# Mutating a minibinder against a Knr4/Smi1-like protein

A phenylalanine sits in a loop between an aspartate and a leucine, an oily ring on a surface rich in acidic side chains. It belongs to our target, a Knr4/Smi1-like domain-containing protein from Exiguobacterium. An 81-residue minibinder meets this site with its first and third helices and a loop near its N-terminus.

Target sequence: MTTDELKVLLPTEELEIKLEDIEGLPRFAFINENVRFEEVQDEYQDDEEPWPDELYVIGYEDFLGDPVCVNIETNHVVIVSHETFEVEETLSTSVKDWLR

Starting binder: SPYIKRKDLSPAQKAARKVAMYERHIQNMFDKYREYLTPANIAEMERRMAEPNPSPAAANQKLKELAAIVIGRLRELAAAQ

Predicted complex (target, then binder):
Amino acid sequence: MTTDELKVLLPTEELEIKLEDIEGLPRFAFINENVRFEEVQDEYQDDEEPWPDELYVIGYEDFLGDPVCVNIETNHVVIVSHETFEVEETLSTSVKDWLR
Amino acid sequence: SPYIKRKDLSPAQKAARKVAMYERHIQNMFDKYREYLTPANIAEMERRMAEPNPSPAAANQKLKELAAIVIGRLRELAAAQ
Repeated sequence: MTTDELKVLLPTEELEIKLEDIEGLPRFAFINENVRFEEVQDEYQDDEEPWPDELYVIGYEDFLGDPVCVNIETNHVVIVSHETFEVEETLSTSVKDWLR
Repeated sequence: SPYIKRKDLSPAQKAARKVAMYERHIQNMFDKYREYLTPANIAEMERRMAEPNPSPAAANQKLKELAAIVIGRLRELAAAQ
């Protein structure tokens, strides 16, 4: 999908989405259109570990603040480590279904 | 203040922006889970939140330590049910 198509799907106000419980502990993601790829990329990127071009940040996880992203090439929703920029968890294979 | 593109920021401004991001997330987590925390948890978290963060690495380490306090307390409450 394109970033313009994704922006149409994103909520304009913050949406809290419950993720799967971990060891009986509820976990949440905070999603809205005000979380922008360019701004988040500027905050995470360093000279040695560039931010992946296909990952568009849509929110962040509640405890460690790891970015919740859409891979615009696959439409997957993933959690990415803010330290390594690697995918830690795949939340959905369809962002449209996940936001519904 | 208006958003300034990364190419226009000094290294010190980039670091300060990253520290502010971590501090905002810590504050949001504390505000959300405060009602579940013990008085000892609250006092320790407030003490750590009041300390300056001289670098993004220091702020990141603080986030991990304070998240562990919140997670540990929530696990205690879940185990007591």

The phenylalanine is target Phe63. All structures and binding effects here are computed, and nothing has been measured. Mutations always refer to the binder, and each variant is built from the running best and compared with it.

## Y33E and N60A

What happens when Tyr33 in helix 1 becomes glutamate and Asn60 in helix 3 becomes alanine? The pair is predicted to weaken binding greatly, so the starting design stays.

Binder Tyr33 lies against target Asp62 and Phe63 and hydrogen bonds to the aspartate, while binder Asn60 hydrogen bonds to target His82 and Glu83. Glutamate could repel Asp62, and alanine has no polar side chain to offer. The variant cannot be placed reliably on the target, however, so both explanations are inferences.

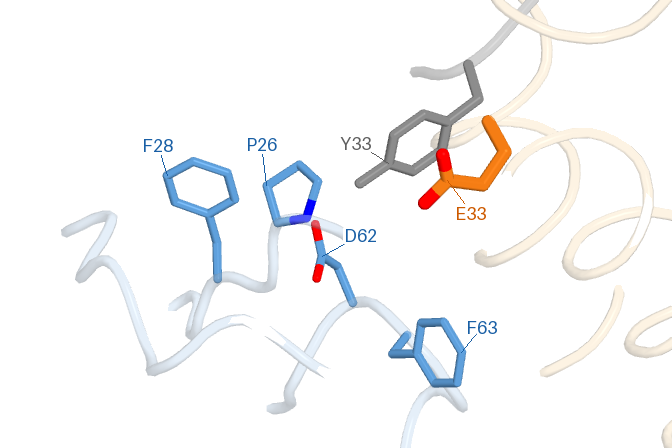
Y33E, with the old side chain in gray, the new one in orange, and target Pro26, Phe28, Asp62 and Phe63 in blue. The close-ups each come from a single predicted structure, whose polar contacts are dashed; the text follows the consensus of the predictions, so the two can differ.

## K32A and N60Y

How does the binder fare with alanine for Lys32 in helix 1 and tyrosine for Asn60? Predicted binding weakens sharply, and neither mutation is kept.

Binder Lys32 forms salt bridges with target Glu16 and Asp62 and rests on target Phe30. Alanine removes that charge and reach, while tyrosine may be too bulky to reproduce the asparagine's hydrogen bonds. With no trustworthy model of this complex, the blame cannot be divided.

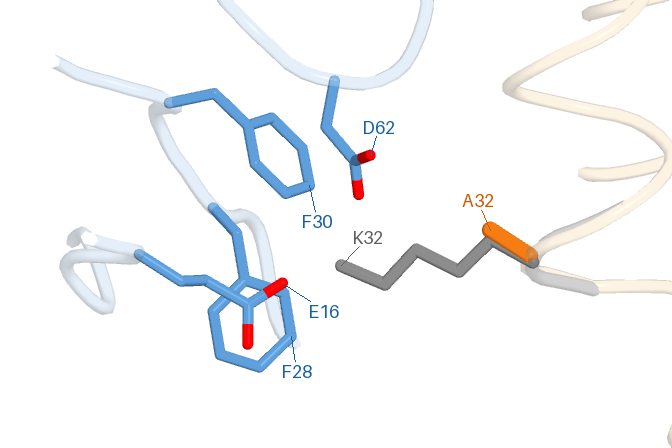
K32A laid onto the earlier design's pose, beside target Glu16, Phe30 and Asp62.

## H25S and K64R

What about serine for His25 in helix 1 and arginine for Lys64 in helix 3? These mutations are predicted to weaken binding severely and are dropped.

Binder His25 hydrogen bonds to the target backbone at Asp62, Phe63 and Gly65, and binder Lys64 pairs with target Glu83. Serine may be too short to reach the loop, and arginine keeps the charge but changes its shape. The variant's position is too uncertain to check either idea.

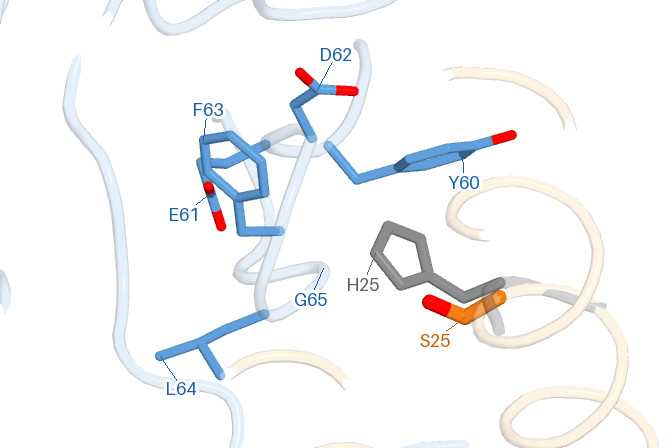
H25S laid onto the earlier design's pose, with the target stretch from Tyr60 to Gly65.

## R6T

What does threonine do in place of Arg6 in the binder's N-terminal loop? It is predicted to strengthen binding, and the variant becomes the running best.

The arginine lies along target Asp42 and Gln45, bonding to Asp42 through its own backbone and also to the backbone of Gln45. Threonine gives up Gln45, keeps the existing bond to Asp42 and adds others to that residue. A short side chain with a hydroxyl seems suited to such a close partner. Elsewhere, binder Lys18 gains a bond to the backbone of target Tyr44, while binder His25 loses its bonds to the target backbone.

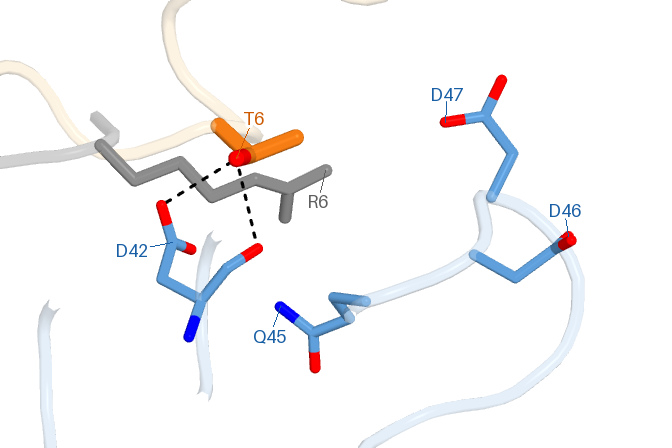
R6T beside target Asp42, Gln45, Asp46 and Asp47.

## M29V and I71R

Can valine replace Met29 in helix 1 while arginine replaces Ile71 in helix 3? The combination is predicted to weaken binding and is set aside.

Both original side chains press against target Phe63. The arginine still contacts target Leu25 and Phe63, but the valine only grazes the ring. Binder Ala67 and Val70 also lose Phe63, and binder Lys32 loses its salt bridge to target Asp62. Looser packing around the ring is a plausible cause, though either mutation could be responsible.

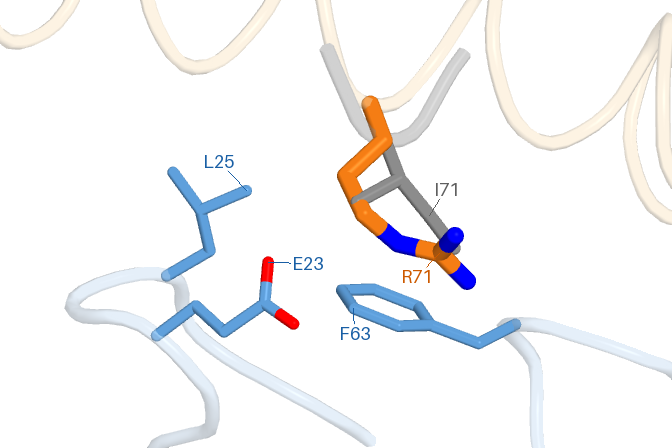
I71R beside target Glu23, Leu25 and Phe63.

## H25F and A67S

What follows from phenylalanine at His25 and serine at Ala67 in helix 3? Modelled binding strengthens, and both mutations join the running best.

Going in, binder His25 hydrogen bonds to target Tyr44 and touches target Gly65. Phenylalanine cannot make that bond, but it rests against both residues, so nonpolar packing may compensate. Binder position 67 contacts target Phe63 before and after. The gain belongs to the pair.

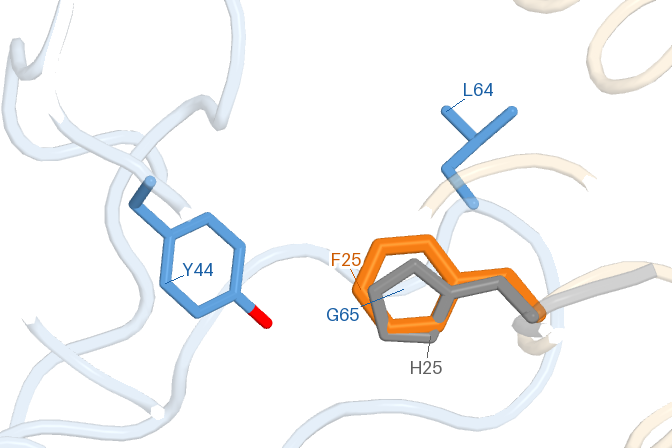
H25F beside target Tyr44, Leu64 and Gly65.

## K32H and A78K

How do histidine for Lys32 and lysine for Ala78, late in helix 3, affect the design? They are predicted to weaken binding by a wide margin and are discarded.

The histidine stays against target Phe30 and Asp62 but lacks the lysine's salt bridges. At binder position 78, a small nonpolar contact with target Leu25 gives way to a long charged chain touching target Gly24. Binder Leu74 also loses target Phe63, so both charge pairing and packing may suffer.

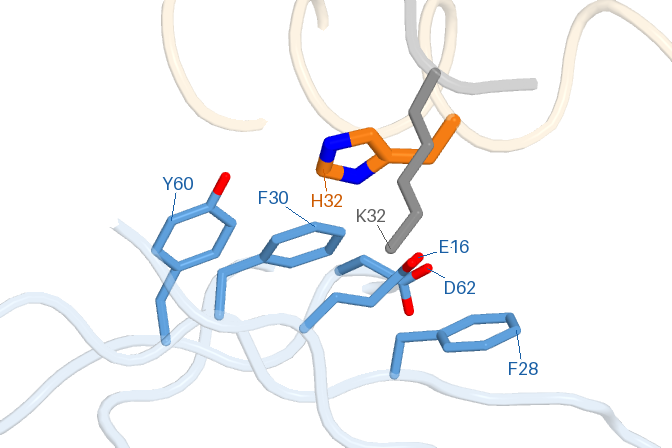
K32H beside target Glu16, Phe30, Tyr60 and Asp62.

## K32H alone

What does K32H do by itself? It is predicted to weaken binding, though less than the previous pair, and the running best is unchanged.

Here binder His32 hydrogen bonds to target Asp62 and still touches target Phe30, and binder Tyr33 gains a bond to the backbone of target Pro26. In this setting, these apparently do not repay the lost salt bridges to target Glu16 and Asp62. The comparison also suggests that A78K adds harm of its own.

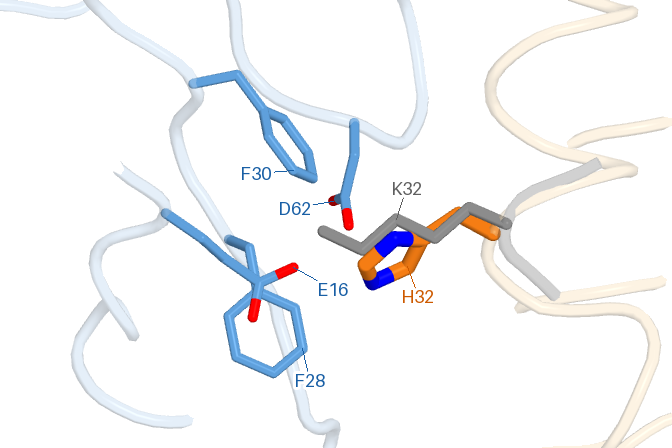
K32H beside target Glu16, Phe28, Phe30 and Asp62.

## I71G

What if Ile71 becomes glycine? This single mutation is predicted to weaken binding greatly and is not kept.

The isoleucine sits against target Phe63, which glycine scarcely reaches. Binder Met29 and Leu74 lose the ring too, and the salt bridge from binder Lys32 to target Asp62 disappears. Ile71 probably supports a whole cluster of contacts, and glycine's flexibility may also unsettle helix 3.

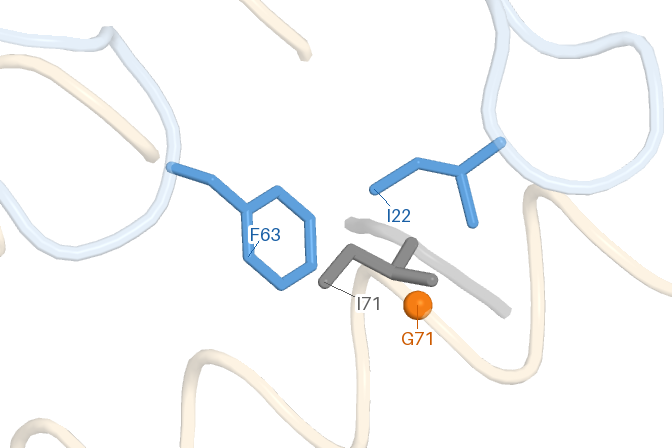
I71G beside target Ile22 and Phe63.

## K32H and L74A

How does K32H behave alongside alanine for Leu74 in helix 3? Together they are predicted to strengthen binding, and both are carried forward.

Binder His32 again touches target Phe30 and Asp62 without salt bridges. Binder Leu74 contacts target Leu25 and Phe63, whereas the alanine contacts Glu23 and Leu25. Meanwhile, binder Phe25 gains target Leu64 and His82, and binder Tyr33 gains target Leu25.

Since K32H alone is unfavorable, L74A makes the difference, at least when the histidine is present. The smaller side chain may let the helices settle more closely onto the target.

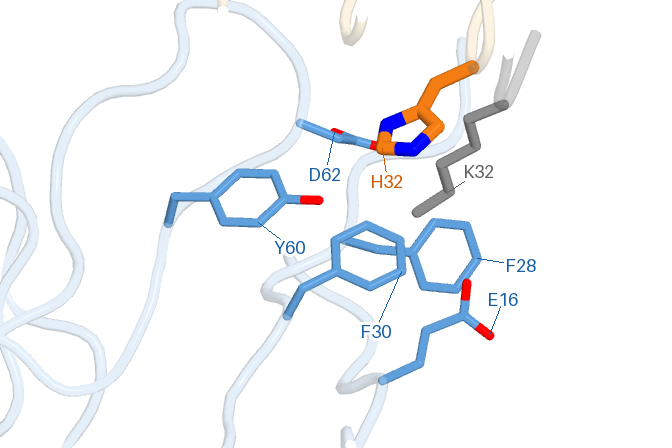
K32H with target Glu16, Phe28, Phe30, Tyr60 and Asp62.

## K5P, Q13E, N28V and L63I

What comes of combining K5P in the loop, Q13E and N28V in helix 1, and L63I in helix 3? The set is predicted to strengthen binding, and all four enter the running best.

Binder Asn28 only brushes target Tyr60 and Asp62, while valine packs against both. Binder residue 63 moves from target Leu64 to His82, and binder His32 gains a hydrogen bond to target Asp62. Positions 5 and 13 have little or no target contact in either form. Valine against an aromatic ring is an appealing explanation, but no variant isolates it.

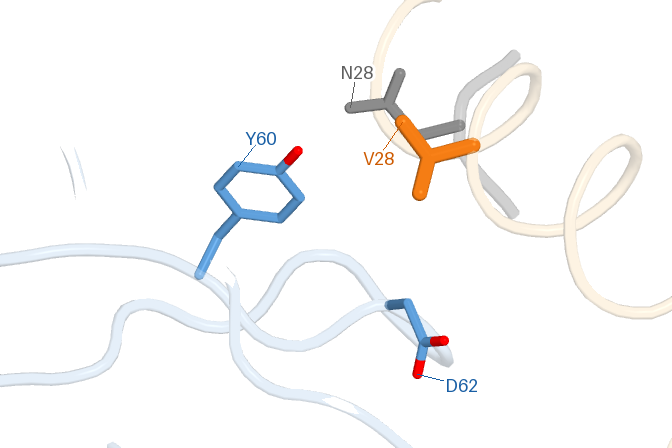
N28V beside target Tyr60 and Asp62.

## M21R and H32K

Does it matter if Met21 in helix 1 becomes arginine and His32 returns to lysine? Predicted binding is about the same, so the running best stays.

The arginine keeps methionine's contact with target Tyr44 and adds salt bridges to target Glu43 and Glu48. The lysine trades a hydrogen bond to target Asp62 for a salt bridge to target Glu16. Binder Phe25, however, loses target Leu64 and His82. That loss, or the cost of pulling charges out of water, may offset the new pairs.

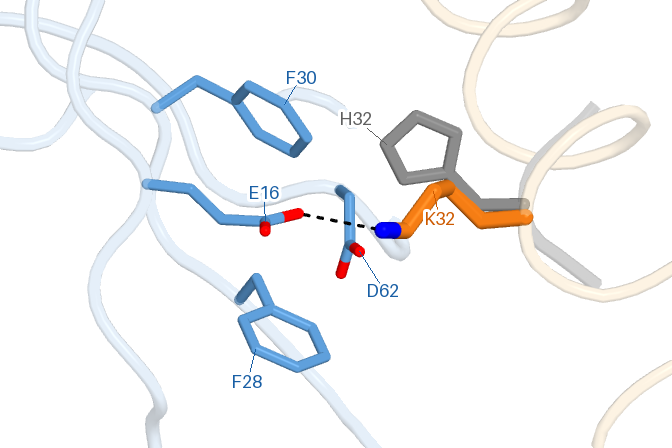
H32K beside target Glu16, Phe30 and Asp62.

## Y3H and M29W

What do histidine for Tyr3 in the loop and tryptophan for Met29 bring? They are expected to weaken binding markedly, and both are left behind.

The histidine retains the tyrosine's hydrogen bond to target Asp42 and its contacts with target Glu39 and Glu43, but no longer packs against Asp42. The tryptophan touches target Phe63, as methionine does, and bonds to its backbone. Yet binder Phe25 loses target Leu64 and His82, and binder Val28 loses target Asp62. The large ring may be pushing helix 1 outward, although Y3H could contribute.

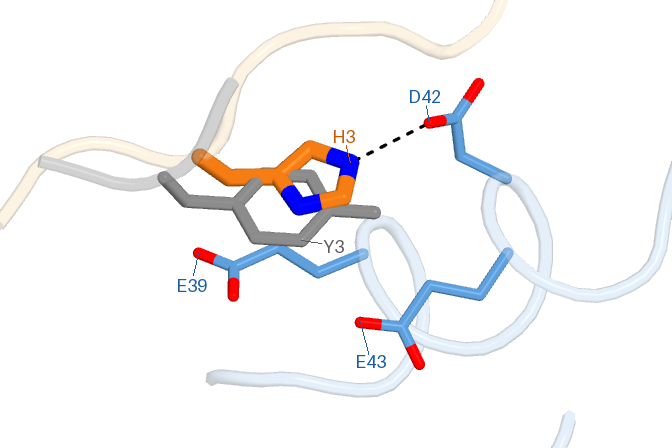
Y3H beside target Glu39, Asp42 and Glu43.

## H32M and S67V

How do two nonpolar replacements fare, methionine for His32 and valine for Ser67? They leave predicted binding essentially unchanged and are not adopted.

The methionine loses the hydrogen bond to target Asp62 but adds contact with target Phe28. The valine reaches target Leu64 as well as Phe63. Against this, binder Phe25 loses target Leu64 and His82, and binder Val70 loses target Phe63. Packing seems to be redistributed with no net gain.

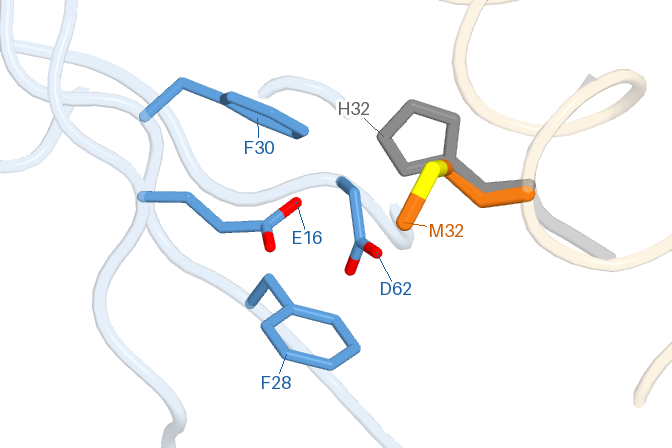
H32M beside target Phe28, Phe30 and Asp62.

## I63F

What happens when binder Ile63 grows into phenylalanine? The mutation is predicted to weaken binding substantially, so isoleucine stays.

The isoleucine rests on target His82, whereas the ring meets target Leu64. Binder Phe25 loses its own contact with that leucine, binder Asn60 stops packing against target Glu83, and even the distant binder Tyr3 loses target Glu43. The ring probably takes up too much room and shifts the fit.

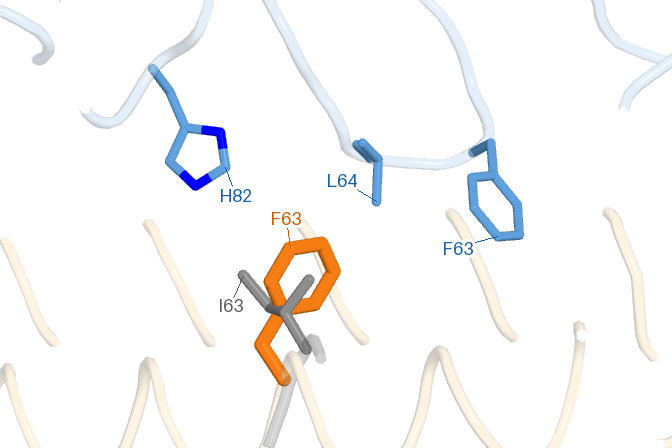
Binder I63F beside target Phe63, Leu64 and His82.

## M21R, F25Y, V28I and V70A

What is the effect of M21R, F25Y and V28I in helix 1, together with V70A in helix 3? Computed binding weakens steeply, and none is retained.

The arginine gains a salt bridge to target Glu43, and the isoleucine keeps valine's contacts with target Tyr60 and Asp62. The tyrosine holds target Gly65 but loses Leu64 and His82, while the alanine leaves target Phe63. Other variants lose these same contacts at little cost, so the contacts do not fully explain this result.

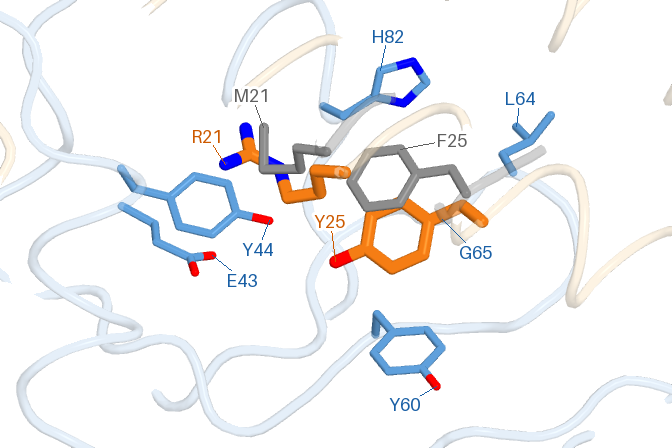
F25Y and M21R beside target Glu43, Tyr44, Leu64, Gly65 and His82.

## F25S and K64E

What if Phe25 shrinks to serine and Lys64 reverses its charge to become glutamate? Binding is predicted to stay roughly level, and the running best stands.

The serine makes only glancing contact with target Leu64 and Gly65, and the glutamate replaces a salt bridge to target Glu83 with a nearby like charge. Both look costly, so the contacts do not account for the outcome. Neither the ring nor this salt bridge appears essential in this design.

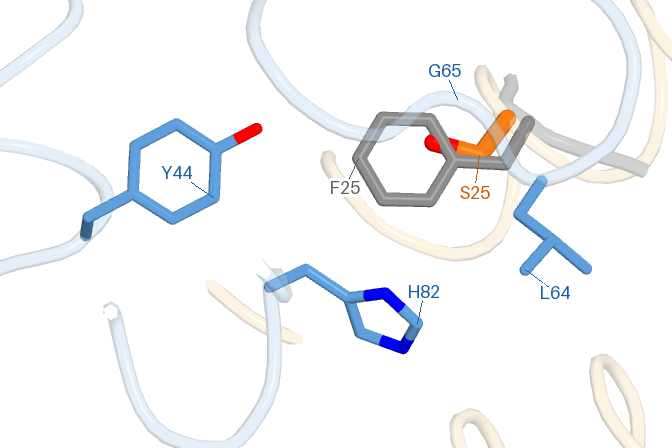
F25S beside target Tyr44, Leu64, Gly65 and His82.

## Y36F

What changes when Tyr36 in helix 1 loses its hydroxyl and becomes phenylalanine? Predicted binding hardly moves, and tyrosine is kept.

Either ring lies against target Leu25 and Pro26. These are nonpolar partners, which suggests that the ring supplies the contact and the hydroxyl adds little.

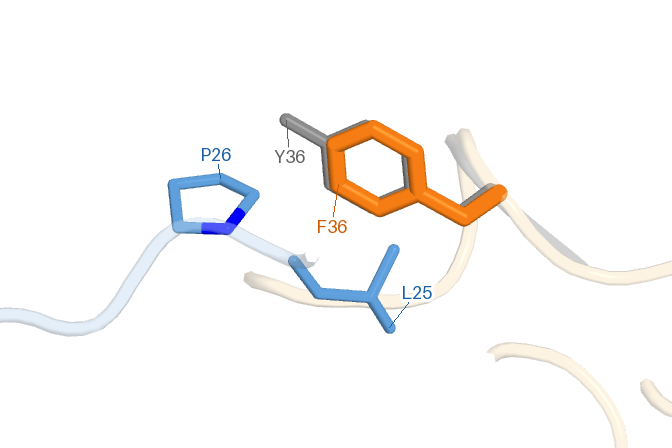
Y36F beside target Leu25 and Pro26.

## T6S, A12E, F25H and H32A

How does the binder respond to T6S in the loop plus A12E, F25H and H32A in helix 1? The variant is predicted to bind about as well as the running best, which it does not replace.

The serine preserves threonine's hydrogen bonds to target Asp42, and binder position 12 has no lasting target contact either way. The histidine exchanges packing against target Leu64 and His82 for hydrogen bonds to target Tyr44 and the backbone of Leu64 and Gly65. The alanine still touches target Asp62 but loses the hydrogen bond and the contact with target Phe30. Gains and losses may cancel.

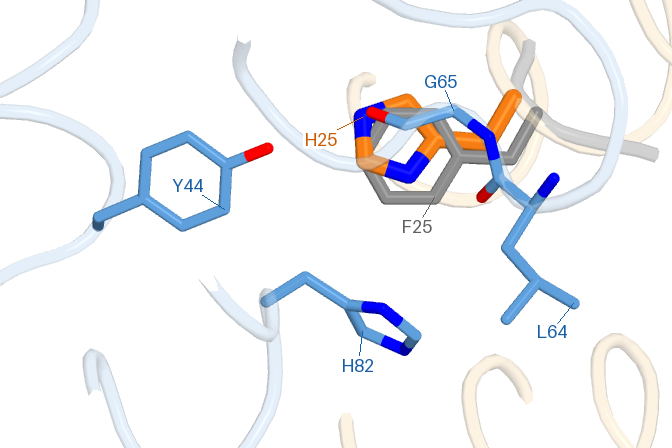
F25H beside target Tyr44, Leu64, Gly65 and His82.

## The resulting design

The overall best is the variant that adds K5P, Q13E, N28V and L63I to the earlier R6T, H25F, A67S, K32H and L74A. It is predicted to bind far more strongly than the starting design, and its interface is modelled with confidence.

Final binder: SPYIPTKDLSPAEKAARKVAMYERFIQVMFDHYREYLTPANIAEMERRMAEPNPSPAAANQKIKELSAIVIGRARELAAAQ

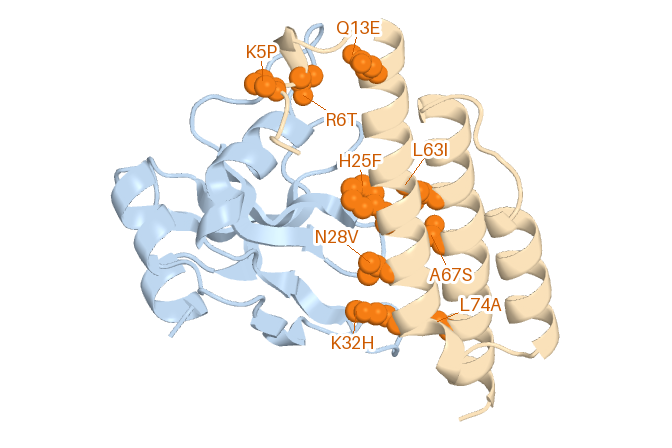
The whole final complex, with the target in pale blue, the binder in pale orange and side chains that differ from the start as orange spheres.

## What this target wants from a binder

The predictions favor a snug, mostly nonpolar pocket around target Phe63, built from binder Met29, Tyr33, Ser67, Val70 and Ile71. Nearby, size matters: they prefer isoleucine to phenylalanine at binder position 63 and, alongside His32, alanine to leucine at 74. Valine at 28 belongs to a favorable set, and either tyrosine or phenylalanine serves at 36.

For the target's acidic residues, the favored design offers hydrogen bonds. A small hydroxyl side chain at binder position 6 meets target Asp42, binder Tyr33 meets target Asp62, and binder Asn60 meets target Glu83 and the neighboring His82. Tyr33 and Asn60 seem worth keeping, although neither is tested alone. Binder positions 25 and 32 accept several kinds of side chain, depending on the accompanying mutations, and extra salt bridges bring no assured gain.

The predictions argue most directly against glycine at binder position 71 and phenylalanine at 63. Combined mutations also give reason for caution about lysine at 78 and valine or tryptophan at 29. Overall, they favor side chains sized to meet the target without displacing their neighbors.